Substitutions in a minibinder designed against a HipA N-terminal domain-containing protein

The target is a HipA N-terminal domain-containing protein from Gammaproteobacteria.

Target sequence: MGRKVNVFMFGKLAGTIEEFNDQFAFTYSDNYKGKSVSLSLPIAQKTHLSKELHPYFTGLIPEGWLKKRFSEIQKIDERDTFGLLSANGADLLGAITVLPYVREHDSAKQVINT

Starting binder sequence: SLIDRIDRLLDRLARARDPRRQARLMRRIERLLRRLERMLTEAEAGVESERKFERYMEWRRRYRRLVRRIEAAQ

Here is the predicted structure of the unmutated complex.
Amino acid sequence: MGRKVNVFMFGKLAGTIEEFNDQFAFTYSDNYKGKSVSLSLPIAQKTHLSKELHPYFTGLIPEGWLKKRFSEIQKIDERDTFGLLSANGADLLGAITVLPYVREHDSAKQVINT
Amino acid sequence: SLIDRIDRLLDRLARARDPRRQARLMRRIERLLRRLERMLTEAEAGVESERKFERYMEWRRRYRRLVRRIEAAQ
Repeated sequence: MGRKVNVFMFGKLAGTIEEFNDQFAFTYSDNYKGKSVSLSLPIAQKTHLSKELHPYFTGLIPEGWLKKRFSEIQKIDERDTFGLLSANGADLLGAITVLPYVREHDSAKQVINT
Repeated sequence: SLIDRIDRLLDRLARARDPRRQARLMRRIERLLRRLERMLTEAEAGVESERKFERYMEWRRRYRRLVRRIEAAQ
């Protein structure tokens, strides 16, 4: 089952995270002109594959008591880091927002509606 | 509070017409926003009860409102 989300940096679509075949892929949008989302995800490399959700994104998830509380409320296993990121993606600290996947043409209104 | 300070700076930014003043205000807003983010990150570790959770989540919601204002100003 492949889950997919849009990743925005400072309100602009930067790319997507897709889960497939026991891997994760972060792929920059062809139209993204901003900075790399992280030094560990350089924009010069279009697609970043990893066995687990990339550590940069895992680091955006609340930890400790909050992680357990969100896991309980949202009915998402604490070990499902992609699920927790997706469910809390509109309320992250910092430059990154994660929202449900829609095609790029429609993505601008996702940010407006959050 | 820090949120009130950033809100007031955003009000000033909305009225500013000089690009150099706009840039100075935006840099100040960004610096204060980074400080607020650090405070929220530190506060996260201290959330260990439902009462503290409710207060923390209210603070996070106000933070998100500021971020949306900042994005709209760009």

All structures and binding effects described here are inferred by computation, not measured.

1. The first design carries Y56F, in the binder's third helix. Of the two, the starting sequence and this variant, the variant is the better predicted binder. Tyrosine and phenylalanine both rest against target L66, so removing the hydroxyl may simply suit a nonpolar neighbour. Elsewhere, binder R60 settles against target D91, while binder V47 and E71 lose touch with target L66 and F10, respectively. Y56F is kept, and this design becomes the reference, the best so far against which new designs are compared.

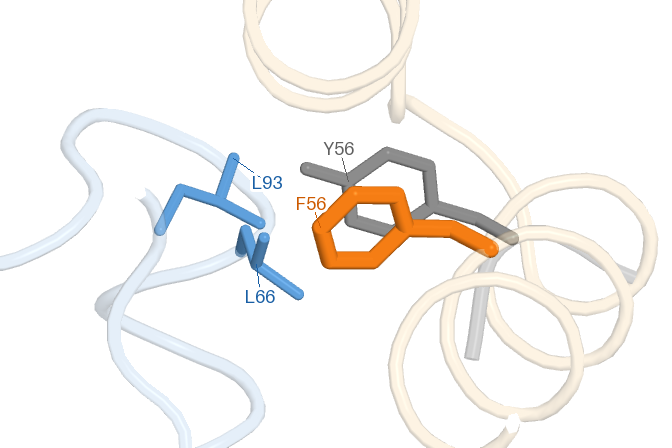
Y56F beside target L66 and L93, with the old side chain in gray, the new one in orange and target residues in blue. These views use one predicted model apiece and draw its polar contacts as dashes; the text goes by what most predictions agree on, which may be fewer bonds.

2. The R64N design, also altered in the third helix, shows greatly reduced predicted binding. Arginine lies against target D91 and hydrogen-bonds to the backbone of A90 and L92 in the same loop. Asparagine instead forms a hydrogen bond with D91, and is probably too short to reach the original partners. Binder R60 also loses its packing against target L93.

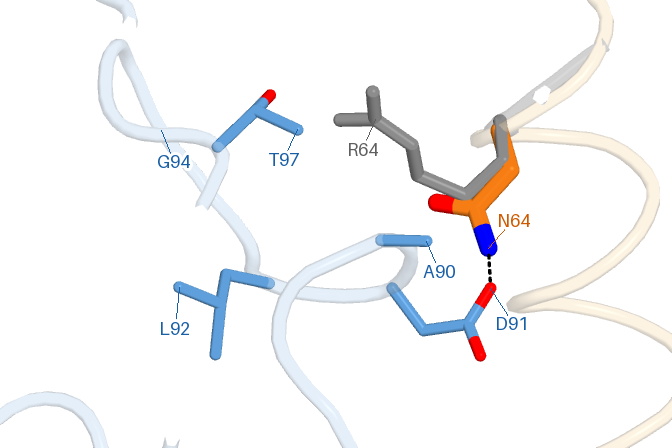
R64N with target A90, D91, L92, G94 and T97.

3. The Y63S substitution in the third helix hurts predicted binding badly. Tyrosine sets its ring against target L93 and hydrogen-bonds to the backbone of G94, whereas serine makes no lasting contact. Since serine also has a hydroxyl, the ring's reach and nonpolar surface are the likely losses. New contacts from binder L33, I70 and E71 to target F10 do not compensate.

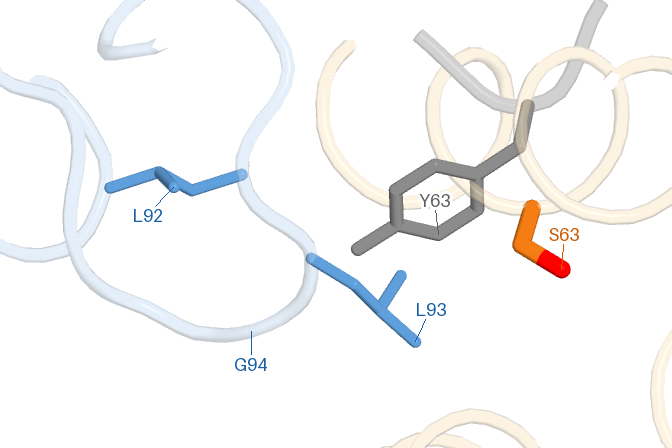
Y63S with target L92, L93 and G94.

4. For S49G, in the third helix, predicted affinity is about level with the reference. Serine only grazes target W65, as does glycine, so there seems to be little to lose. Neighbouring binder E48 exchanges its backbone hydrogen bond to W65 for a packing contact. The reference keeps its serine.

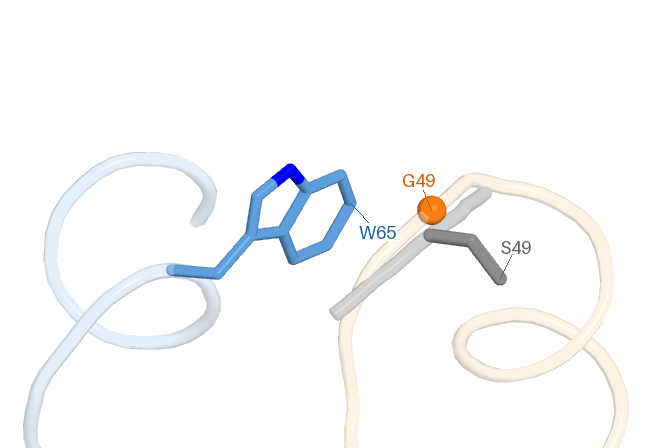
S49G beside target W65.

5. Here R60Y, in the third helix, sharply lowers predicted binding. The reference arginine lies along target D91 and L93 and hydrogen-bonds to the D91 backbone. With tyrosine, the binder cannot be placed reliably on the target, so its contacts are unknown. A rigid, neutral ring may be a poor replacement for a flexible, positive side chain beside an aspartate.

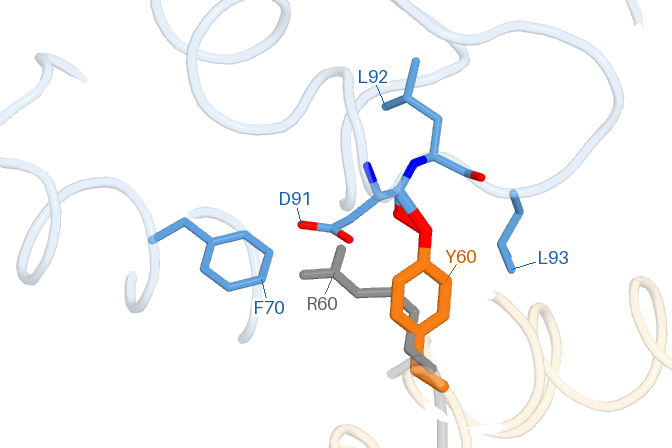
R60Y with target F70, D91, L92 and L93.

6. Between the reference and the M57V design, neither is clearly the better predicted binder. Methionine at this third-helix position presses against target F70, which the shorter valine only brushes. Binder E44 also loses contact with target P62. Close packing at position 57 thus appears dispensable in this arrangement, although the substitution is not adopted.

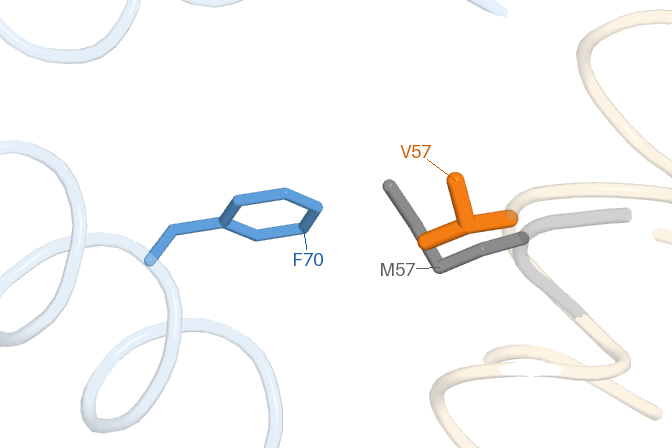
M57V beside target F70.

7. The R64W design shows much weaker computed binding. No dependable bound arrangement emerges to compare with arginine's hydrogen bonds to the backbone of target A90 and L92. Taken with the asparagine result, this suggests that size alone is not what the site needs: tryptophan is large, but lacks arginine's flexibility, charge and fan of hydrogen-bond donors.

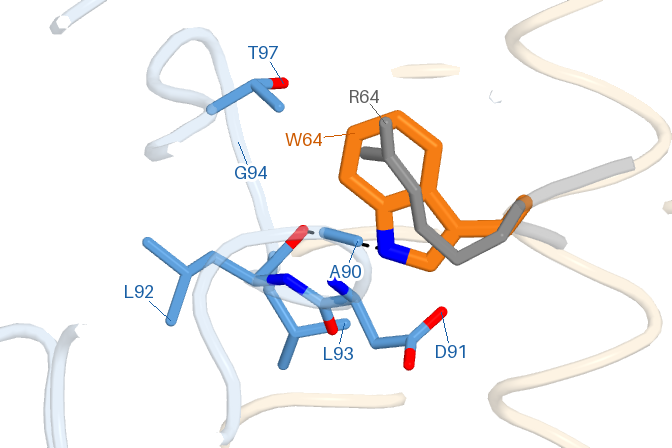
R64W with the target loop from A90 to G94, and T97.

8. The E37D substitution, in the second helix, is predicted to hurt binding severely. Glutamate makes only glancing contact with target G94. Aspartate keeps the charge on a shorter side chain and skims a different patch, target P62, E63 and L66. The change of neighbours suggests that the binder sits differently, but such faint contacts do not explain the size of the loss.

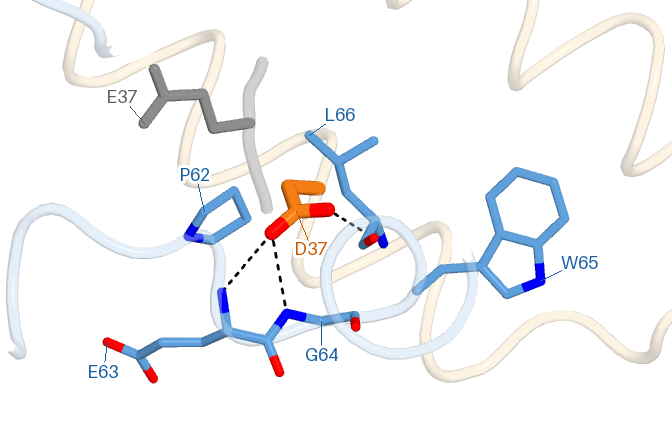
E37D near target P62 to L66, with the old binder laid onto the new pose.

9. With R60H comes a large loss of predicted affinity. Histidine preserves arginine's hydrogen bond to the target D91 backbone and its packing against D91 and L93, so the local contacts offer no explanation. Farther along the helix, binder R68 and E71 lose hydrogen bonds to the backbone of target T114 and G11, respectively. Loss of positive charge near D91 is a possible factor shared with R60Y, since histidine is mostly neutral.

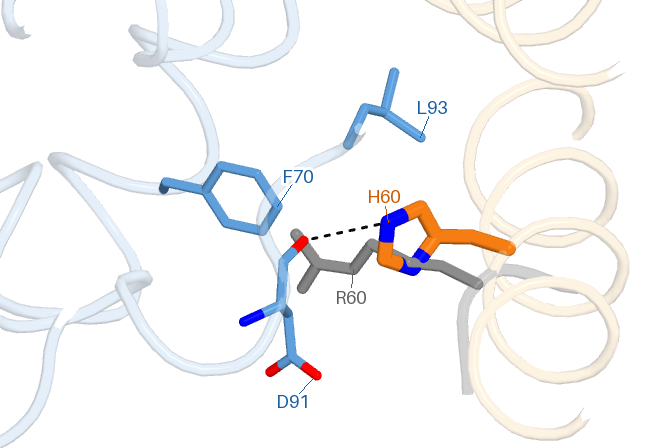
R60H with target F70, D91 and L93.

10. Here F53W, in the third helix, lowers modelled binding substantially. Phenylalanine nestles among W65, L66, R69, F70 and I73 on a helical, largely hydrophobic surface of the target. Tryptophan retains these partners except F70, and binder V47 gains contact with target L66. The larger ring system presumably fits this surface less well, even though it remains aromatic.

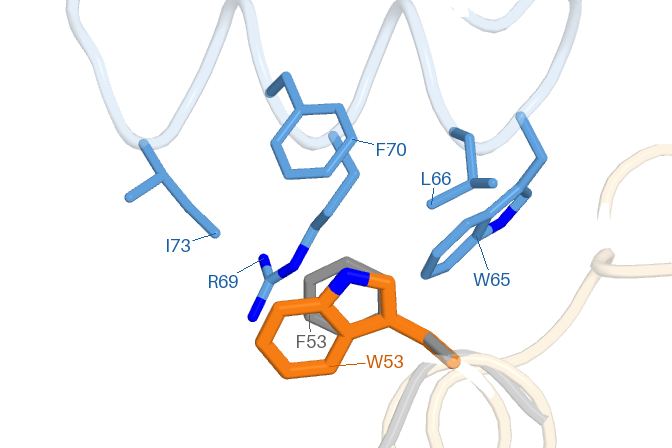
F53W among target W65, L66, R69, F70 and I73.

11. Of the reference and the E50L design, the reference is by far the better predicted binder. This third-helix glutamate forms a salt bridge with target R69, whereas leucine merely skirts R69 and W65. The likely cost is a charge pair removed with no firm hydrophobic contact in return. Binder R60 also slips away from target L93.

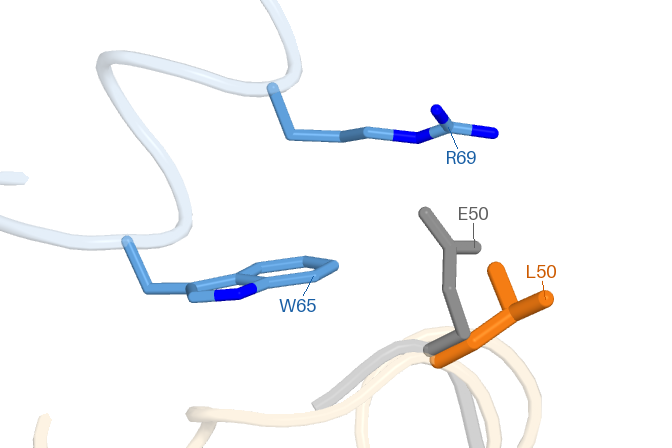
E50L beside target W65 and R69.

12. The F53D design shows a steep fall in predicted binding, and its position on the target is uncertain. The substitution replaces the ring lodged among target W65, L66, R69, F70 and I73 with a small carboxylate that is costly to strip of water. Together with F53W, it suggests that the site selects for both nonpolar character and shape.

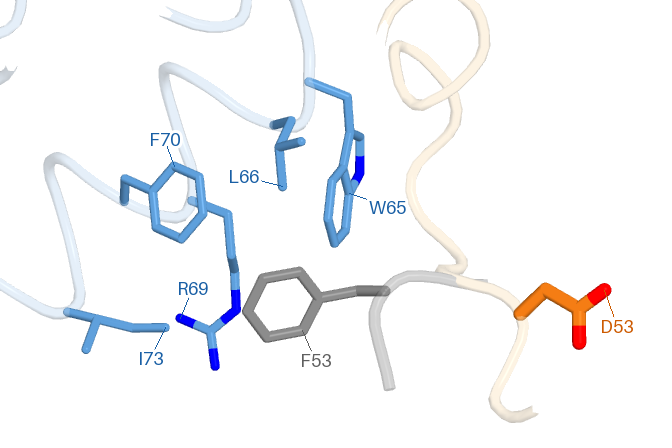
F53D laid onto the earlier design's pose, with target W65, L66, R69, F70 and I73.

13. The E50G substitution greatly hurts computed binding. The salt bridge to target R69 disappears, leaving only a marginal contact with W65. Glycine may also loosen the binder's helix, but helix-friendly leucine fares poorly here too, so the missing charge pair is the simpler explanation for both designs.

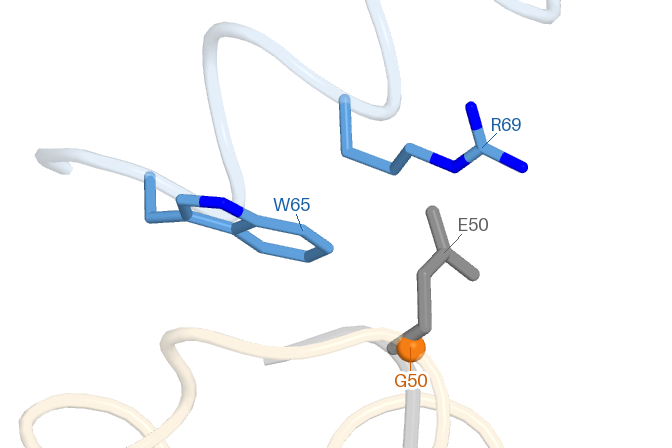
E50G beside target W65 and R69.

14. For L40W, in the second helix, the prediction is a large loss of affinity. Leucine meets target L93 in a contact between aliphatic side chains. Tryptophan gives this up and only brushes target W65. Its bulk may not fit where leucine sits, forcing the binder into another placement.

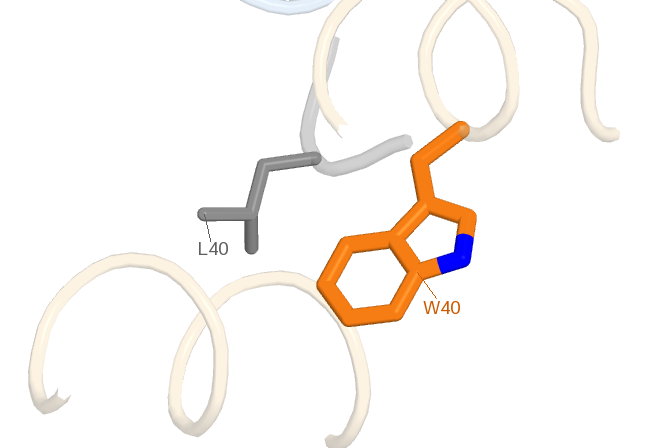
L40W with the old binder laid onto the new pose and no target residue close enough to be drawn.

15. Here R64M lowers predicted binding by a wide margin. Methionine is long and flexible enough to lie against target D91 and L92, but it makes none of arginine's hydrogen bonds to the A90 and L92 backbone. Binder E71 also loses its bond to the target G11 backbone. Asparagine, tryptophan and methionine together imply that this position needs reach combined with a charged, hydrogen-donating tip.

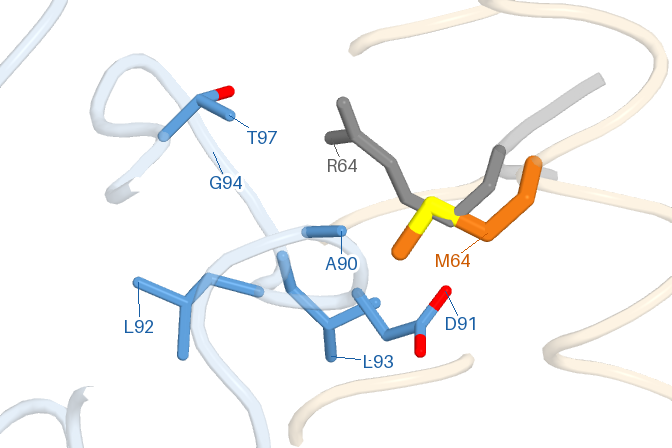
R64M with the target loop from A90 to G94, and T97.

16. Between the F56N design and the reference, predicted binding strongly favors the reference. Phenylalanine sits against target L66, which the small, polar asparagine scarcely reaches. Other contacts loosen too, including that of binder R60 with target D91. As with the comparison of tyrosine and phenylalanine, the site appears to prefer a sizeable, wholly nonpolar group.

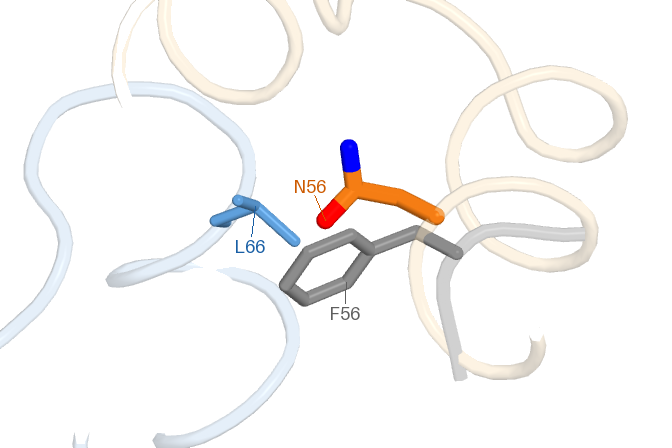
F56N beside target L66.

17. The E48F design, altered near the start of the third helix, shows far weaker predicted binding. In the reference, a backbone hydrogen bond links E48 to target W65. Phenylalanine loses that bond and hardly engages the tryptophan. A disturbance of local geometry is possible, but S49G loses the same bond without penalty, so the contacts do not fully explain this result.

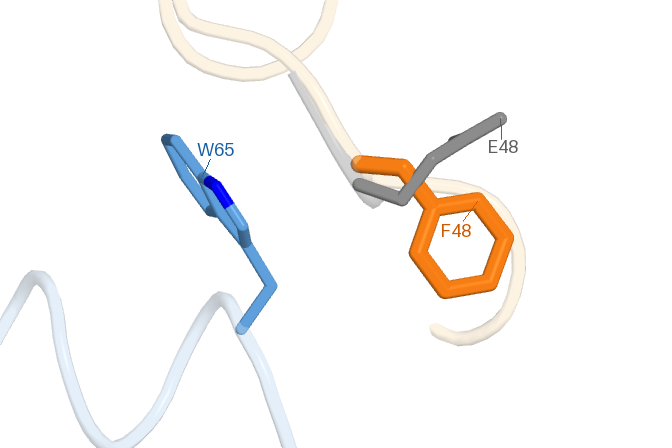
E48F beside target W65.

18. The E54Y substitution, in the third helix, helps predicted binding. Glutamate has no persistent partner on the target, whereas tyrosine hydrogen-bonds to target R69, and the binder shifts. Binder E30 and L33 now meet target L93, and E30 bonds to the target G94 backbone. In exchange, binder L40, E44 and V47 leave target L93, P62 and W65, respectively. The gain may reflect tyrosine's longer reach, the new seating or both. This design, which also carries Y56F, becomes the reference.

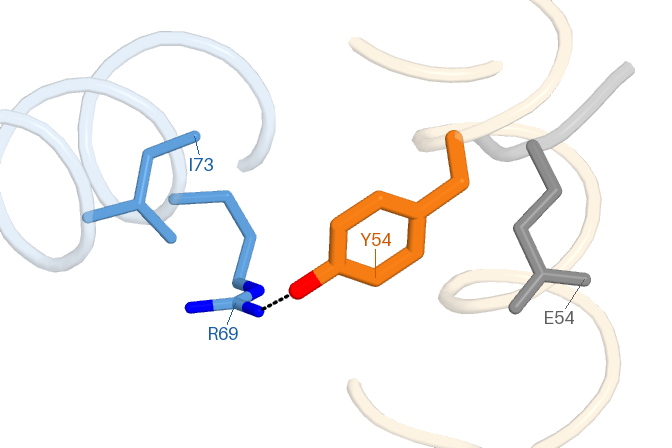
E54Y beside target R69 and I73.

19. For Y63F, predicted affinity is roughly on a par with the new reference. Both rings lie against target L93, and in the shifted arrangement tyrosine already lacks its earlier hydrogen bond to G94. Binder E30 loses its contacts with target L93 and G94, and binder R64 its hydrogen bond to target T97, at no evident cost. Alongside Y63S, this suggests that the ring matters more than the hydroxyl. Tyrosine is retained.

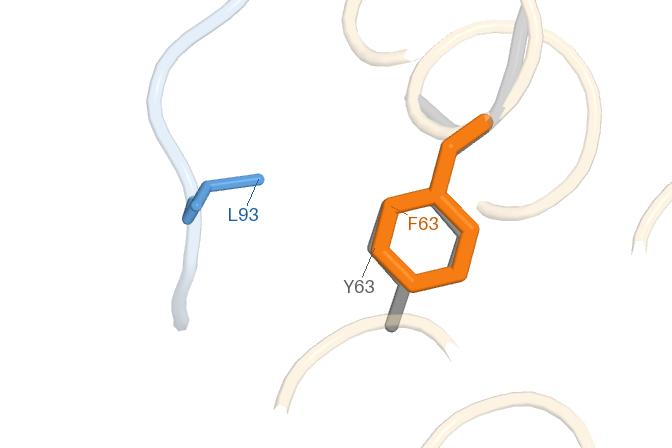
Y63F beside target L93.

The best design overall combines Y56F and E54Y, and is predicted to bind far better than the starting sequence, with a confidently modelled interface.

Final binder sequence: SLIDRIDRLLDRLARARDPRRQARLMRRIERLLRRLERMLTEAEAGVESERKFYRFMEWRRRYRRLVRRIEAAQ

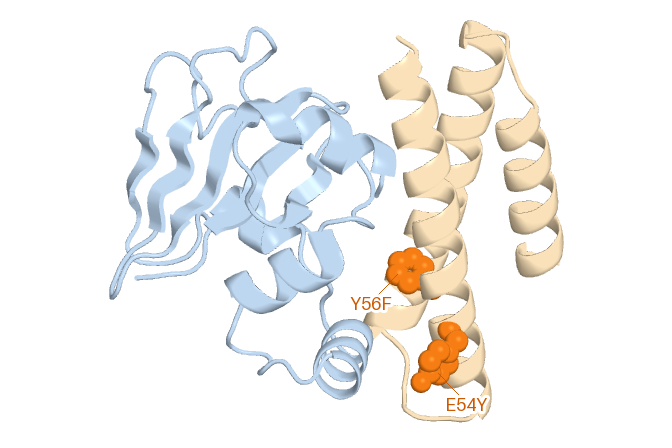
The final complex, with the target in pale blue, the binder in pale orange and the side chains introduced by E54Y and Y56F as orange spheres.

The predictions favor a binder whose third helix engages both the target's helical surface from W65 to I73 and its loop from A90 to G94. On the helical surface, they favor phenylalanine at binder positions 53 and 56, the first spanning the hydrophobic patch and the second covering target L66 and F70. At its edge, target R69 is best served by a salt bridge from binder E50 and a hydrogen bond from binder Y54.

At the target loop, the preference is for arginine at binder positions 60 and 64, probably for its combination of length, charge and hydrogen bonding. In the final model, R60 bonds to target N88, and R64 to target T97 and the backbone of L92 and G94. Binder position 63 calls for an aromatic ring against target L93, with or without a hydroxyl.

Glycine at binder position 49 and valine at 57 are tolerated, at least before the binder shifts. The predictions disfavor small polar residues in place of the rings at 53, 56 and 63, tryptophan at 40 or 53, and replacement of the charged side chains at 50, 60 and 64. They also favor keeping binder E37 and E48, where substitution is costly even though the modelled contacts are modest.